# Fitting a helical minibinder to a lipocalin-like protein

The target, a lipocalin-like domain-containing protein from Actinomycetes, presented a chemically mixed site. Aromatic rings and aliphatic side chains lay among arginines, aspartates and polar backbone groups. A binder had to cover the greasy parts without depriving the polar ones of the partners they would otherwise find in water.

Target sequence: MKGVPSMTITGHAAARNGREAREEVRRKLLGAWQLVSYTARSTEGEVIHPLGTTPYGLIVYTAEGYMSAQLGRGDRSPMRSARLEDAAADELTQAAAGYLAYGGPFEVVDPVTVEHHVTTSLFPNWIGRSQVRKVRFEGALLKLSVAAPTRLWGAERTAELTWSRLA

The starting binder had three helices and 65 residues: GMTKNEIIDQAYEDFKRIFPKGDNAAAEALFFMFFIIVAEAPDEDAEYVEGELETYMAVLEKLAQ

Structure prediction before any mutation:
Amino acid sequence: MKGVPSMTITGHAAARNGREAREEVRRKLLGAWQLVSYTARSTEGEVIHPLGTTPYGLIVYTAEGYMSAQLGRGDRSPMRSARLEDAAADELTQAAAGYLAYGGPFEVVDPVTVEHHVTTSLFPNWIGRSQVRKVRFEGALLKLSVAAPTRLWGAERTAELTWSRLA
Amino acid sequence: GMTKNEIIDQAYEDFKRIFPKGDNAAAEALFFMFFIIVAEAPDEDAEYVEGELETYMAVLEKLAQ
């Protein structure tokens, strides 16, 4: 009908475009990615590296709607003992404090935001909580950033993980 | 209670107080892991992560012994 079709059509087109954009981001996330960097960047561009300058990691997003992430500091030393129970306390602390492992369902909630609903985690206190990540694709790179800045050393910083596609 | 930024500031001050030279790799890894945990938590979860500060301090002090 002629009376309100443009408003209705505009609303449907915007909703369809929003859903299509979310679905495209979801499709682009699917697969496996290796960690390139974990940075905390100030608004002036100063960068610190909370996992050091040579972190490693893997994140996988499945078509079934699950993600799994592991990431760690590159300076985690192999333990001297072949048996875990014989490791010194400072070796265990450095190994554990230098590593994150978690997974669970994920949802692309808008064209620039993914939520990870953690059901499994090395750090048990994350189980049952959600992470919110801003999503940006830069060529072959995936950038996942924490949604809100956090202050460290006198500057507001955004934490960002940069990933490159493996599959 | 403390904000996320106040929690991180406290954690860093405690790290610097106990390891003023900053030359303990396990303690440095522990501080930055704590920073990651707090930074990744939503603001409404600040009370929850504030409770983690005591655990962080206990481990940090153990590393200094």
């Amino acid at each position: 009908m002629k009376g309100v079709p443009s408003m209705t059509i505009t609303g449907h087109a915007a909703a369809r475009n929003g859903r299509e954009a979310r679905e495209e981001v979801r499709r682009k996330l699917l697969g496996a990615w290796q960690l390139v960097s974990y940075t905390a960047r100030s608004t002036e561009g100063e960068v610190i590296h909370p996992l050091g300058t040579t972190p490693y990691g893997l994140i996988v997003y499945t078509a079934e709607g699950y993600m799994s992430a592991q990431l760690g500091r590159g300076d985690r030393s192999p333990m001297r003992s072949a048996r875990l129970e014989d490791a010194a306390a400072d070796e265990l602390t450095q190994a554990a404090a230098g590593y994150l492992a978690y997974g669970g369902p994920f949802e692309v909630v808008d064209p620039v935001t993914v939520e990870h609903h953690v059901t499994t985690s090395l750090f048990p206190n994350w189980i049952g909580r959600s992470q919110v990540r801003k999503v940006r694709f830069e060529g072959a790179l995936l950038k996942l950033s924490v949604a809100a800045p956090t202050r460290l050393w006198g500057a507001e910083r955004t934490a960002e993980l940069t990933w490159s596609r493996l599959a | 209670g403390m904000t996320k930024n106040e929690i991180i500031d406290q954690a860093y001050e405690d790290f610097k107080r106990i390891f003023p030279k900053g030359d303990n790799a396990a303690a440095e890894a522990l501080f930055f892991m704590f920073f990651i945990i707090v930074a990744e938590a939503p603001d409404e979860d600040a009370e929850y992560v504030e409770g983690e500060l005591e655990t962080y301090m206990a481990v940090l002090e153990k590393l200094a012994q």

All structures and outcomes here were computed, and none was measured experimentally. Each candidate was built on the best design so far, called the reference, and compared with it. Mutations always belong to the binder, and the residues they contact belong to the target.

## 1. Ala29Thr

Ala29, in the binder's second helix, rested against target Ala97. Replacing it with threonine brought a predicted loss, and the starting design remained the reference. The candidate could not be placed reliably on the target, possibly because threonine's branched side chain needed more room than a methyl group.

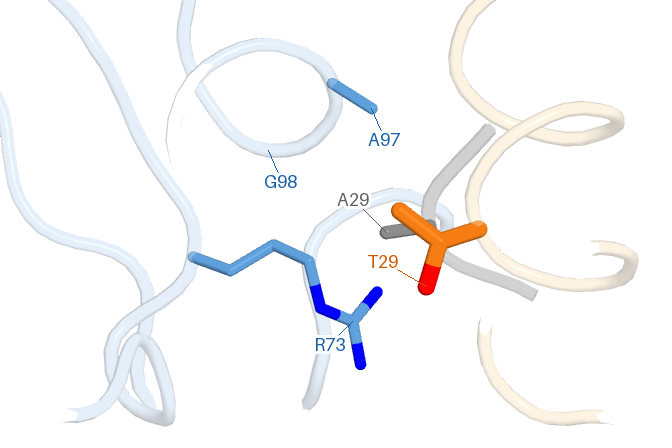
Ala29Thr near target Arg73, Ala97 and Gly98, with the old side chain in gray, the new one in orange and target residues in blue. The close-ups each come from a single predicted structure, whose polar contacts are dashed; the text counts only contacts that most of the models share.

## 2. Met33Trp + Ile37Gln

Further along the second helix, Met33 lay across the target from Ala97 to Leu100, while Ile37 touched Phe123 and Trp126. The modelled interface improved, making this candidate the reference.

Trp33 contacted Ala97 and Phe123, and Gln37 formed a hydrogen bond with Trp126. Binder Tyr48 also gained one to target Asn125. Glutamine may have suited a tryptophan neighbor, whose ring carries a polar NH, but this comparison could not separate the mutations.

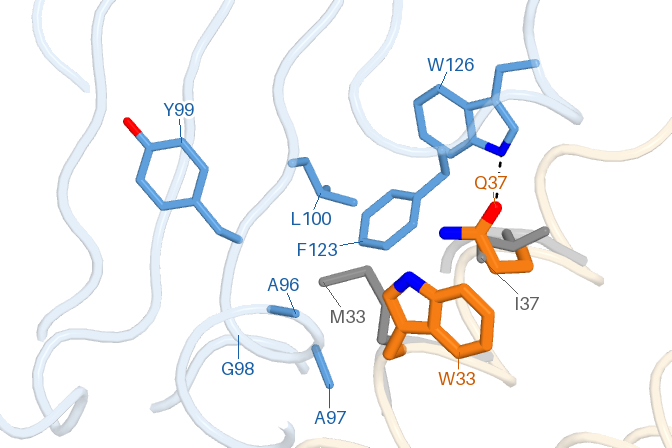
Met33Trp + Ile37Gln with target Ala97, Leu100, Phe123 and Trp126.

## 3. Ile8Trp + Tyr12Trp + Leu63Trp

In the first helix, Ile8 grazed target Thr150, Arg151 and Leu152, and Tyr12 leaned on Trp153. Leu63, in the third, met Asp90 and Thr93. The calculation strongly disfavored tryptophan at these positions together, and the reference stood. No dependable complex emerged. The large rings may have crowded the interface or the binder's own helices.

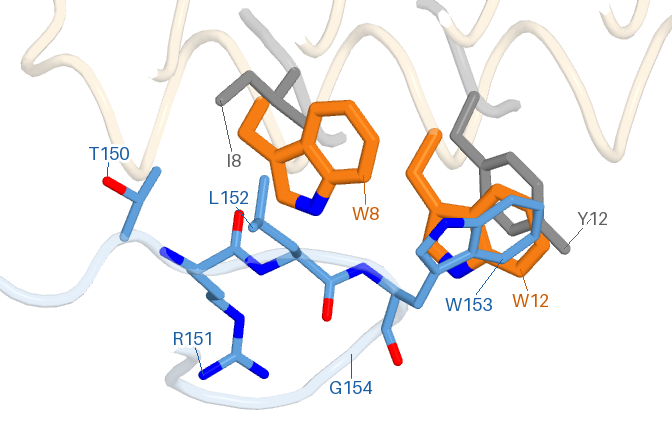
Ile8Trp + Tyr12Trp beside the target stretch from Thr150 to Gly154.

## 4. Glu28Tyr + Pro42Glu

Glu28, in the second helix, made glancing contact with target Arg73, whereas Pro42, in the following loop, had no consistent partner. The pair produced a large predicted loss and was dropped. The binding geometry was uncertain, so losing a negative charge near arginine and loosening a proline-stiffened loop both remained possible causes.

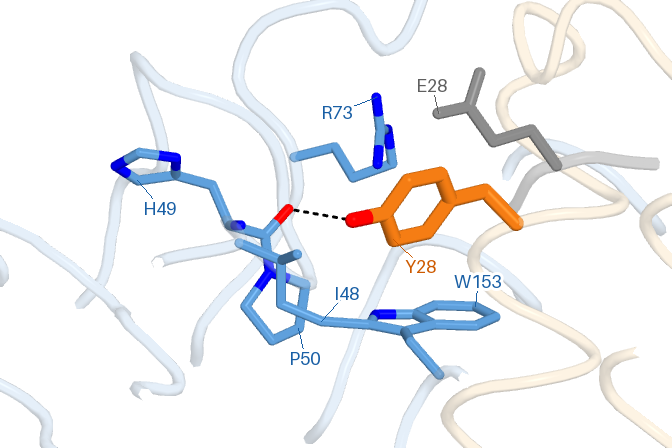
Glu28Tyr with target Ile48, Pro50, Arg73 and Trp153.

## 5. Glu40Leu

Near the end of the second helix, Glu40 lay against target Trp126 and formed a salt bridge with Arg133. Leucine was predicted to be severely damaging and was not kept. The model found no convincing placement. Leucine could offer hydrocarbon to the tryptophan but no charge to the arginine, suggesting that the salt bridge mattered.

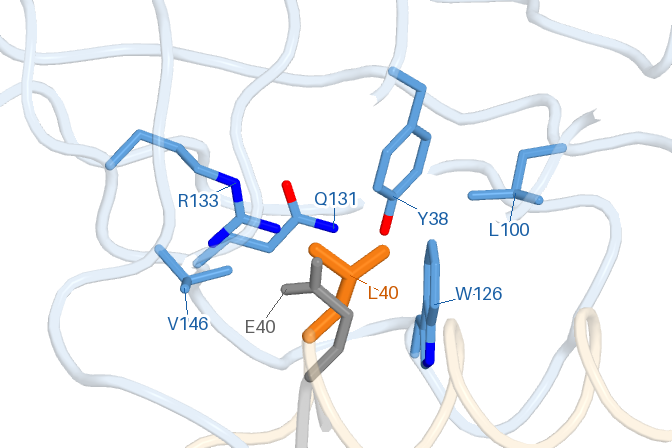
Glu40Leu among target Tyr38, Trp126 and Arg133.

## 6. Ile8Val + Ala25Lys + Phe35Gln

Ile8 only brushed the target between Thr150 and Leu152. On the second helix, Ala25 just reached Gln94, and Phe35 sat against Thr150 and Leu152. By the model, this candidate was far more likely to bind, and it became the reference.

Val8 touched Arg151, while Lys25 hydrogen-bonded to Ser77 and the backbone of Asp75. Gln35 lay against Leu152 and Trp153 and hydrogen-bonded to the latter's backbone. Elsewhere, binder Tyr12 reached target Gly154, though binder Asn5 lost its hydrogen bond to the Arg151 backbone. Long polar side chains finding backbone partners offered a plausible explanation, but no mutation could be credited alone.

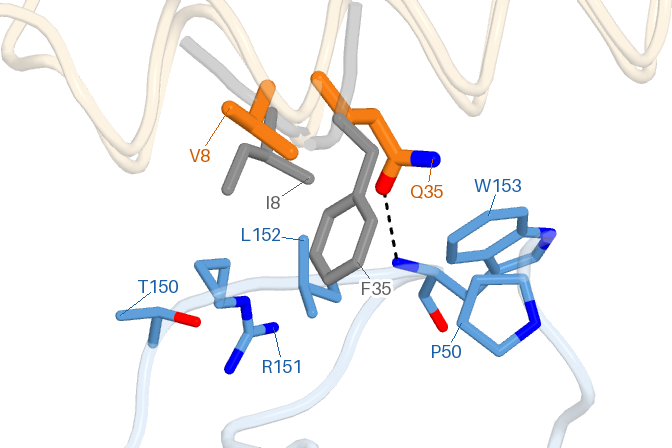
Phe35Gln + Ile8Val with target Thr150, Arg151, Leu152 and Trp153.

## 7. Asn5Phe + Glu28Leu

Asn5, in the first helix, touched target Arg151, and Glu28 now formed a salt bridge with Arg73. With hydrophobic residues at both positions, the modelled interface deteriorated sharply, so neither was retained. There was no trustworthy structure to inspect. Like candidate 4, this one removed the acid beside Arg73, a likely liability, although each carried another mutation.

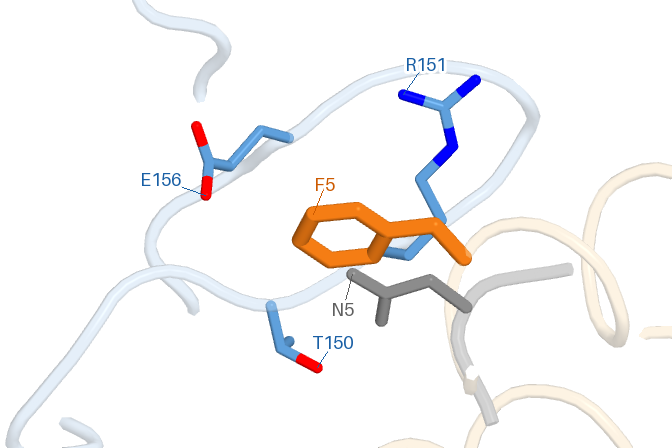
Asn5Phe near target Thr150, Arg151 and Glu156.

## 8. Trp33Met

Trp33 spanned target Ala97 and Phe123. A return to methionine was predicted to be tolerated, with essentially no change, and the reference kept tryptophan. Met33 held on to Ala97 and exchanged Phe123 for Leu100, so either side chain apparently covered this patch adequately. That pointed toward Gln37 as the useful part of candidate 2, although the surrounding sequence had since changed.

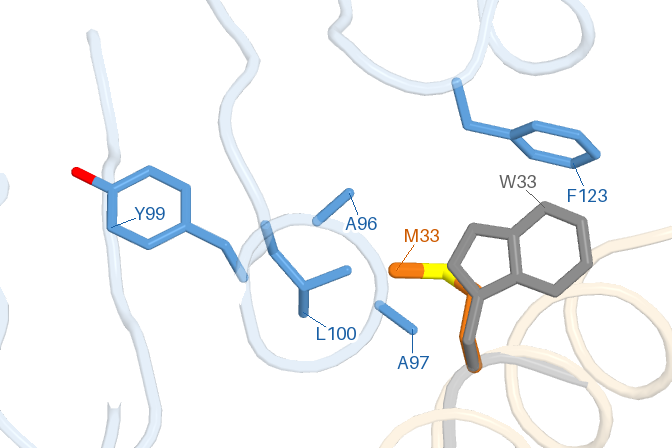
Trp33Met with target Ala97, Leu100 and Phe123.

## 9. Ile36Val + Gln37Phe

These second-helix neighbors shared target Trp126: Ile36 rested on it, and Gln37 hydrogen-bonded to it while touching Phe123. The mutations were heavily disfavored by the calculation and discarded.

Val36 still reached Trp126, but Phe37 lay against Phe123 and Asn125 without the hydrogen bond. Binder Lys25 also traded its hydrogen bonds for a salt bridge with target Asp75. Losing the glutamine amide may have cost more than an aromatic contact repaid, though the shorter valine could have contributed.

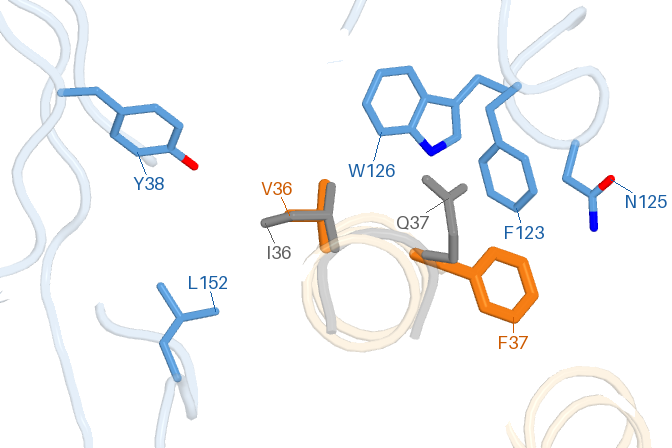
Gln37Phe + Ile36Val beside target Phe123, Asn125 and Trp126.

## 10. Trp33Met + Met57Val + Val59Ile

Trp33 contacted target Ala97 and Phe123, while Met57 and Val59, in the third helix, had no lasting contact with the target. The candidate was about as likely to bind as the reference, by the model, and did not replace it. Met33 again touched Ala97 and Leu100, and Val57 and Ile59 found no target partners, which probably explained the indifference.

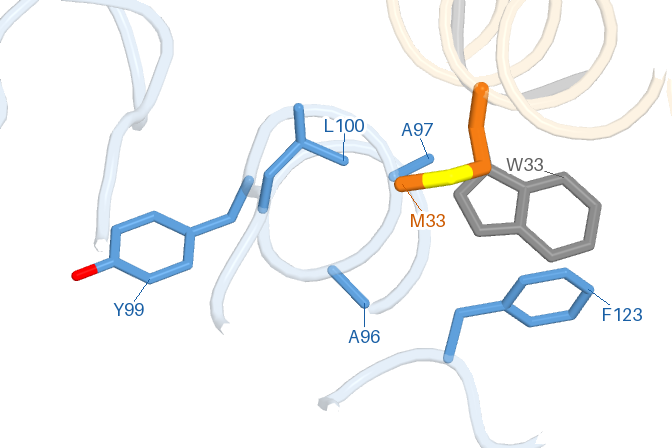
Trp33Met near target Ala97, Tyr99, Leu100 and Phe123.

## 11. Lys25Pro + Ile36Met

Lys25 hydrogen-bonded to target Ser77 and the Asp75 backbone, and Ile36 touched Trp126. A predicted loss followed, leaving the reference in place. Pro25 rested on Gln94 without those hydrogen bonds, while Met36 reached both Trp126 and Leu152. Proline has neither lysine's reach nor its donor group, and the extra methionine contact may have been too little to compensate.

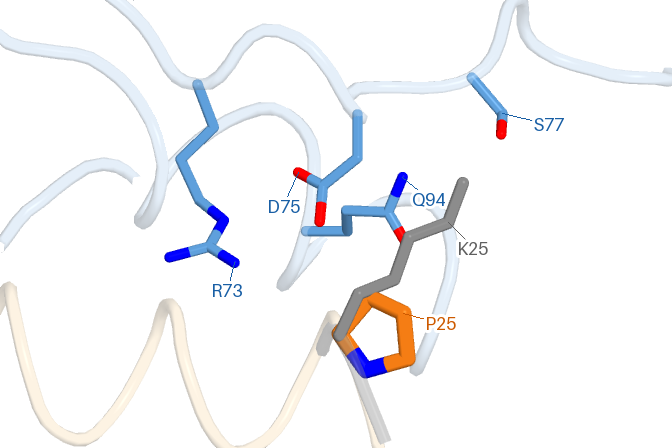
Lys25Pro with target Asp75, Ser77 and Gln94.

## 12. Phe31Ser

Phe31, in the second helix, lay against target Trp153. Serine was predicted to be advantageous here and was carried forward.

Ser31 still touched Trp153, now joined by binder Phe15 and Glu28. Binder Phe32 gave up target Tyr38 and Leu51 and picked up target Ile48. Removing a bulky ring probably let the target's tryptophan settle more closely against the surrounding binder residues.

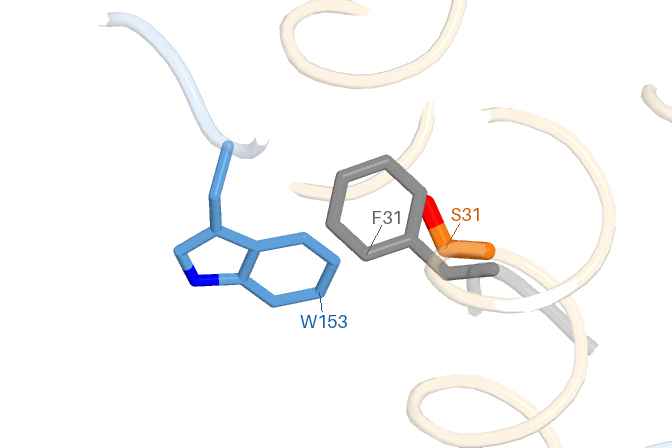
Phe31Ser next to target Trp153.

## 13. Asp9Trp

Asp9, in the first helix, formed a salt bridge with target Arg151. Tryptophan made the candidate much less likely to bind, by the model, so aspartate stayed. Trp9 contacted Arg151 and Gly154, but the charge pair was gone. Aromatic rings can interact well with arginine, yet here a ring seemed a poor substitute for a carboxylate.

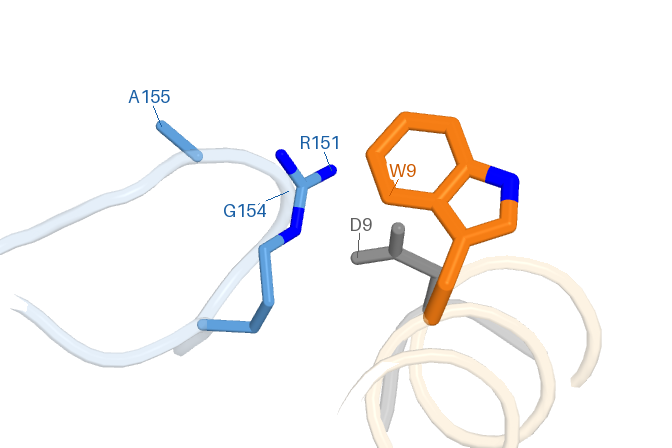
Asp9Trp with target Arg151, Gly154 and Ala155.

## 14. Tyr12Val + Ser31Val + Trp33Tyr

Tyr12 covered target Trp153 and Gly154, Ser31 also met Trp153, and Trp33 touched Ala97 and Phe123. The predicted loss was large, and the reference was unchanged. Without a reliable complex, the cause stayed unclear. Valine favors helices only weakly, and introducing it at positions 12 and 31 may also have spoiled the surface that received Trp153.

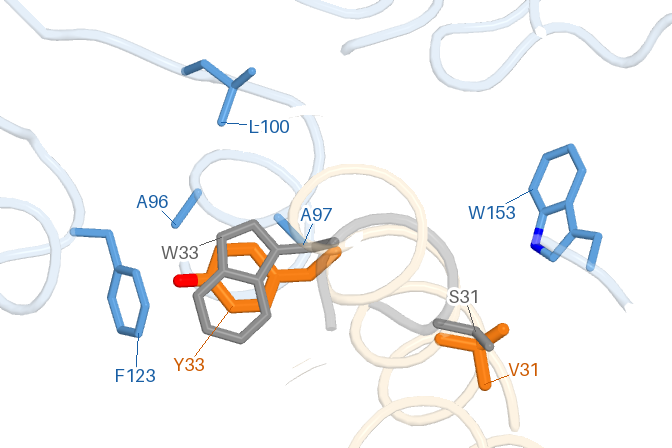
Trp33Tyr + Ser31Val among target Ala97, Phe123 and Trp153.

## 15. Val8Ile + Trp33Met + Met57Val

Val8 touched target Arg151, Trp33 lay on Ala97 and Phe123, and Met57 had no regular target partner. The calculation favored this combination, which became the reference.

Ile8 kept the Arg151 contact, Met33 met Ala97 and Leu100, and Val57 stayed out of the interface. Binder Phe32 and Ala39 gained contacts with target Leu152 and Thr150, respectively. Because the mutations at 33 and 57 had appeared in the neutral candidate 10, Ile8 may have adjusted the fit, but it was never tested alone.

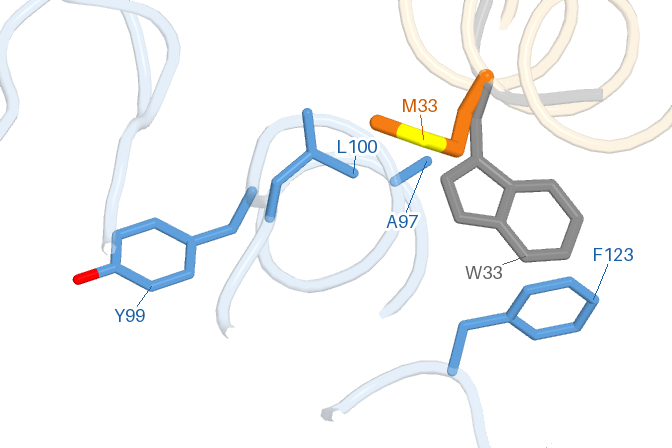
Trp33Met beside target Ala97, Tyr99, Leu100 and Phe123.

## 16. Ala29Val

Ala29 still sat against target Ala97. With valine, the modelled interface deteriorated greatly, and alanine was retained. Val29 touched Arg73 as well as Ala97, but binder Lys25 lost its hydrogen bond to target Ser77, and binder Phe32 lost target Leu152. Together with the threonine result, this suggested that a branched side chain here pushed the helix out of its preferred position.

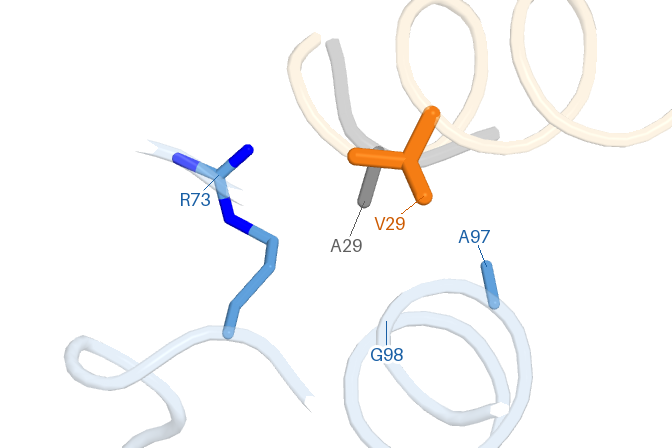
Ala29Val near target Arg73, Ala97 and Gly98.

## What this target wants from a binder

Candidate 15 was the best design overall, with a confidently modelled interface and a large predicted gain over the start. Its net mutations were Ala25Lys + Phe31Ser + Phe35Gln + Ile37Gln + Met57Val.

Final sequence: GMTKNEIIDQAYEDFKRIFPKGDNKAAEALSFMFQIQVAEAPDEDAEYVEGELETYVAVLEKLAQ

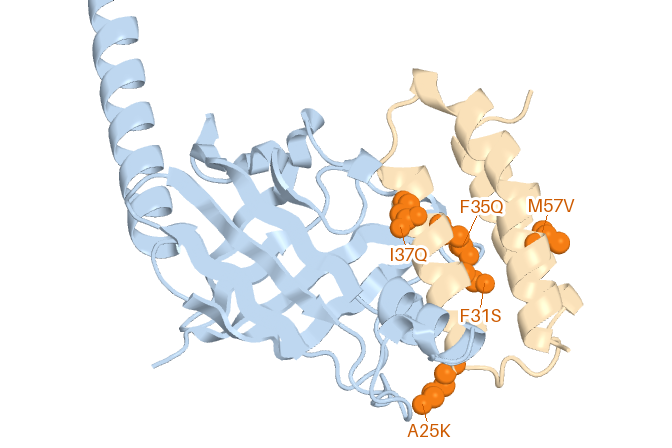
The final complex, with the target in pale blue, the binder in pale orange and side chains that differ from the start as orange spheres.

The predictions favored a second helix with a hydrophobic center. Binder Ala29 and Leu30 rested on target Ala97, binder Phe32 met target Ile48, Pro50, Leu152 and Trp153, and position 33 accepted methionine or tryptophan. Beside target Trp153, a small serine was preferred to phenylalanine at position 31, with binder Tyr12 and Phe15 supplying aromatic contact.

Around that center, the favored designs carried long hydrogen-bonding side chains: Lys25 for target Asp75 and Ser77, Gln35 for the Trp153 backbone, and Gln37 beside Phe123. Gln37's hydrogen bond to Trp126 appeared in earlier references but not in the final model. Acids answered the target's arginines, with binder Asp9, Glu28, Glu40 and Asp45 paired to Arg151, Arg73, Arg133 and Arg129, respectively. Single mutations supported the acids at 9 and 40, the evidence at 28 came only from combinations, and 45 was never varied.

The calculations argued against replacing the tested acids with hydrophobic residues or placing a branched side chain at position 29. Less directly, they discouraged proline at 25, phenylalanine at 37 and adding several tryptophans at once. They preferred a closely fitting hydrophobic center, with polar partners for the charges and backbone around it.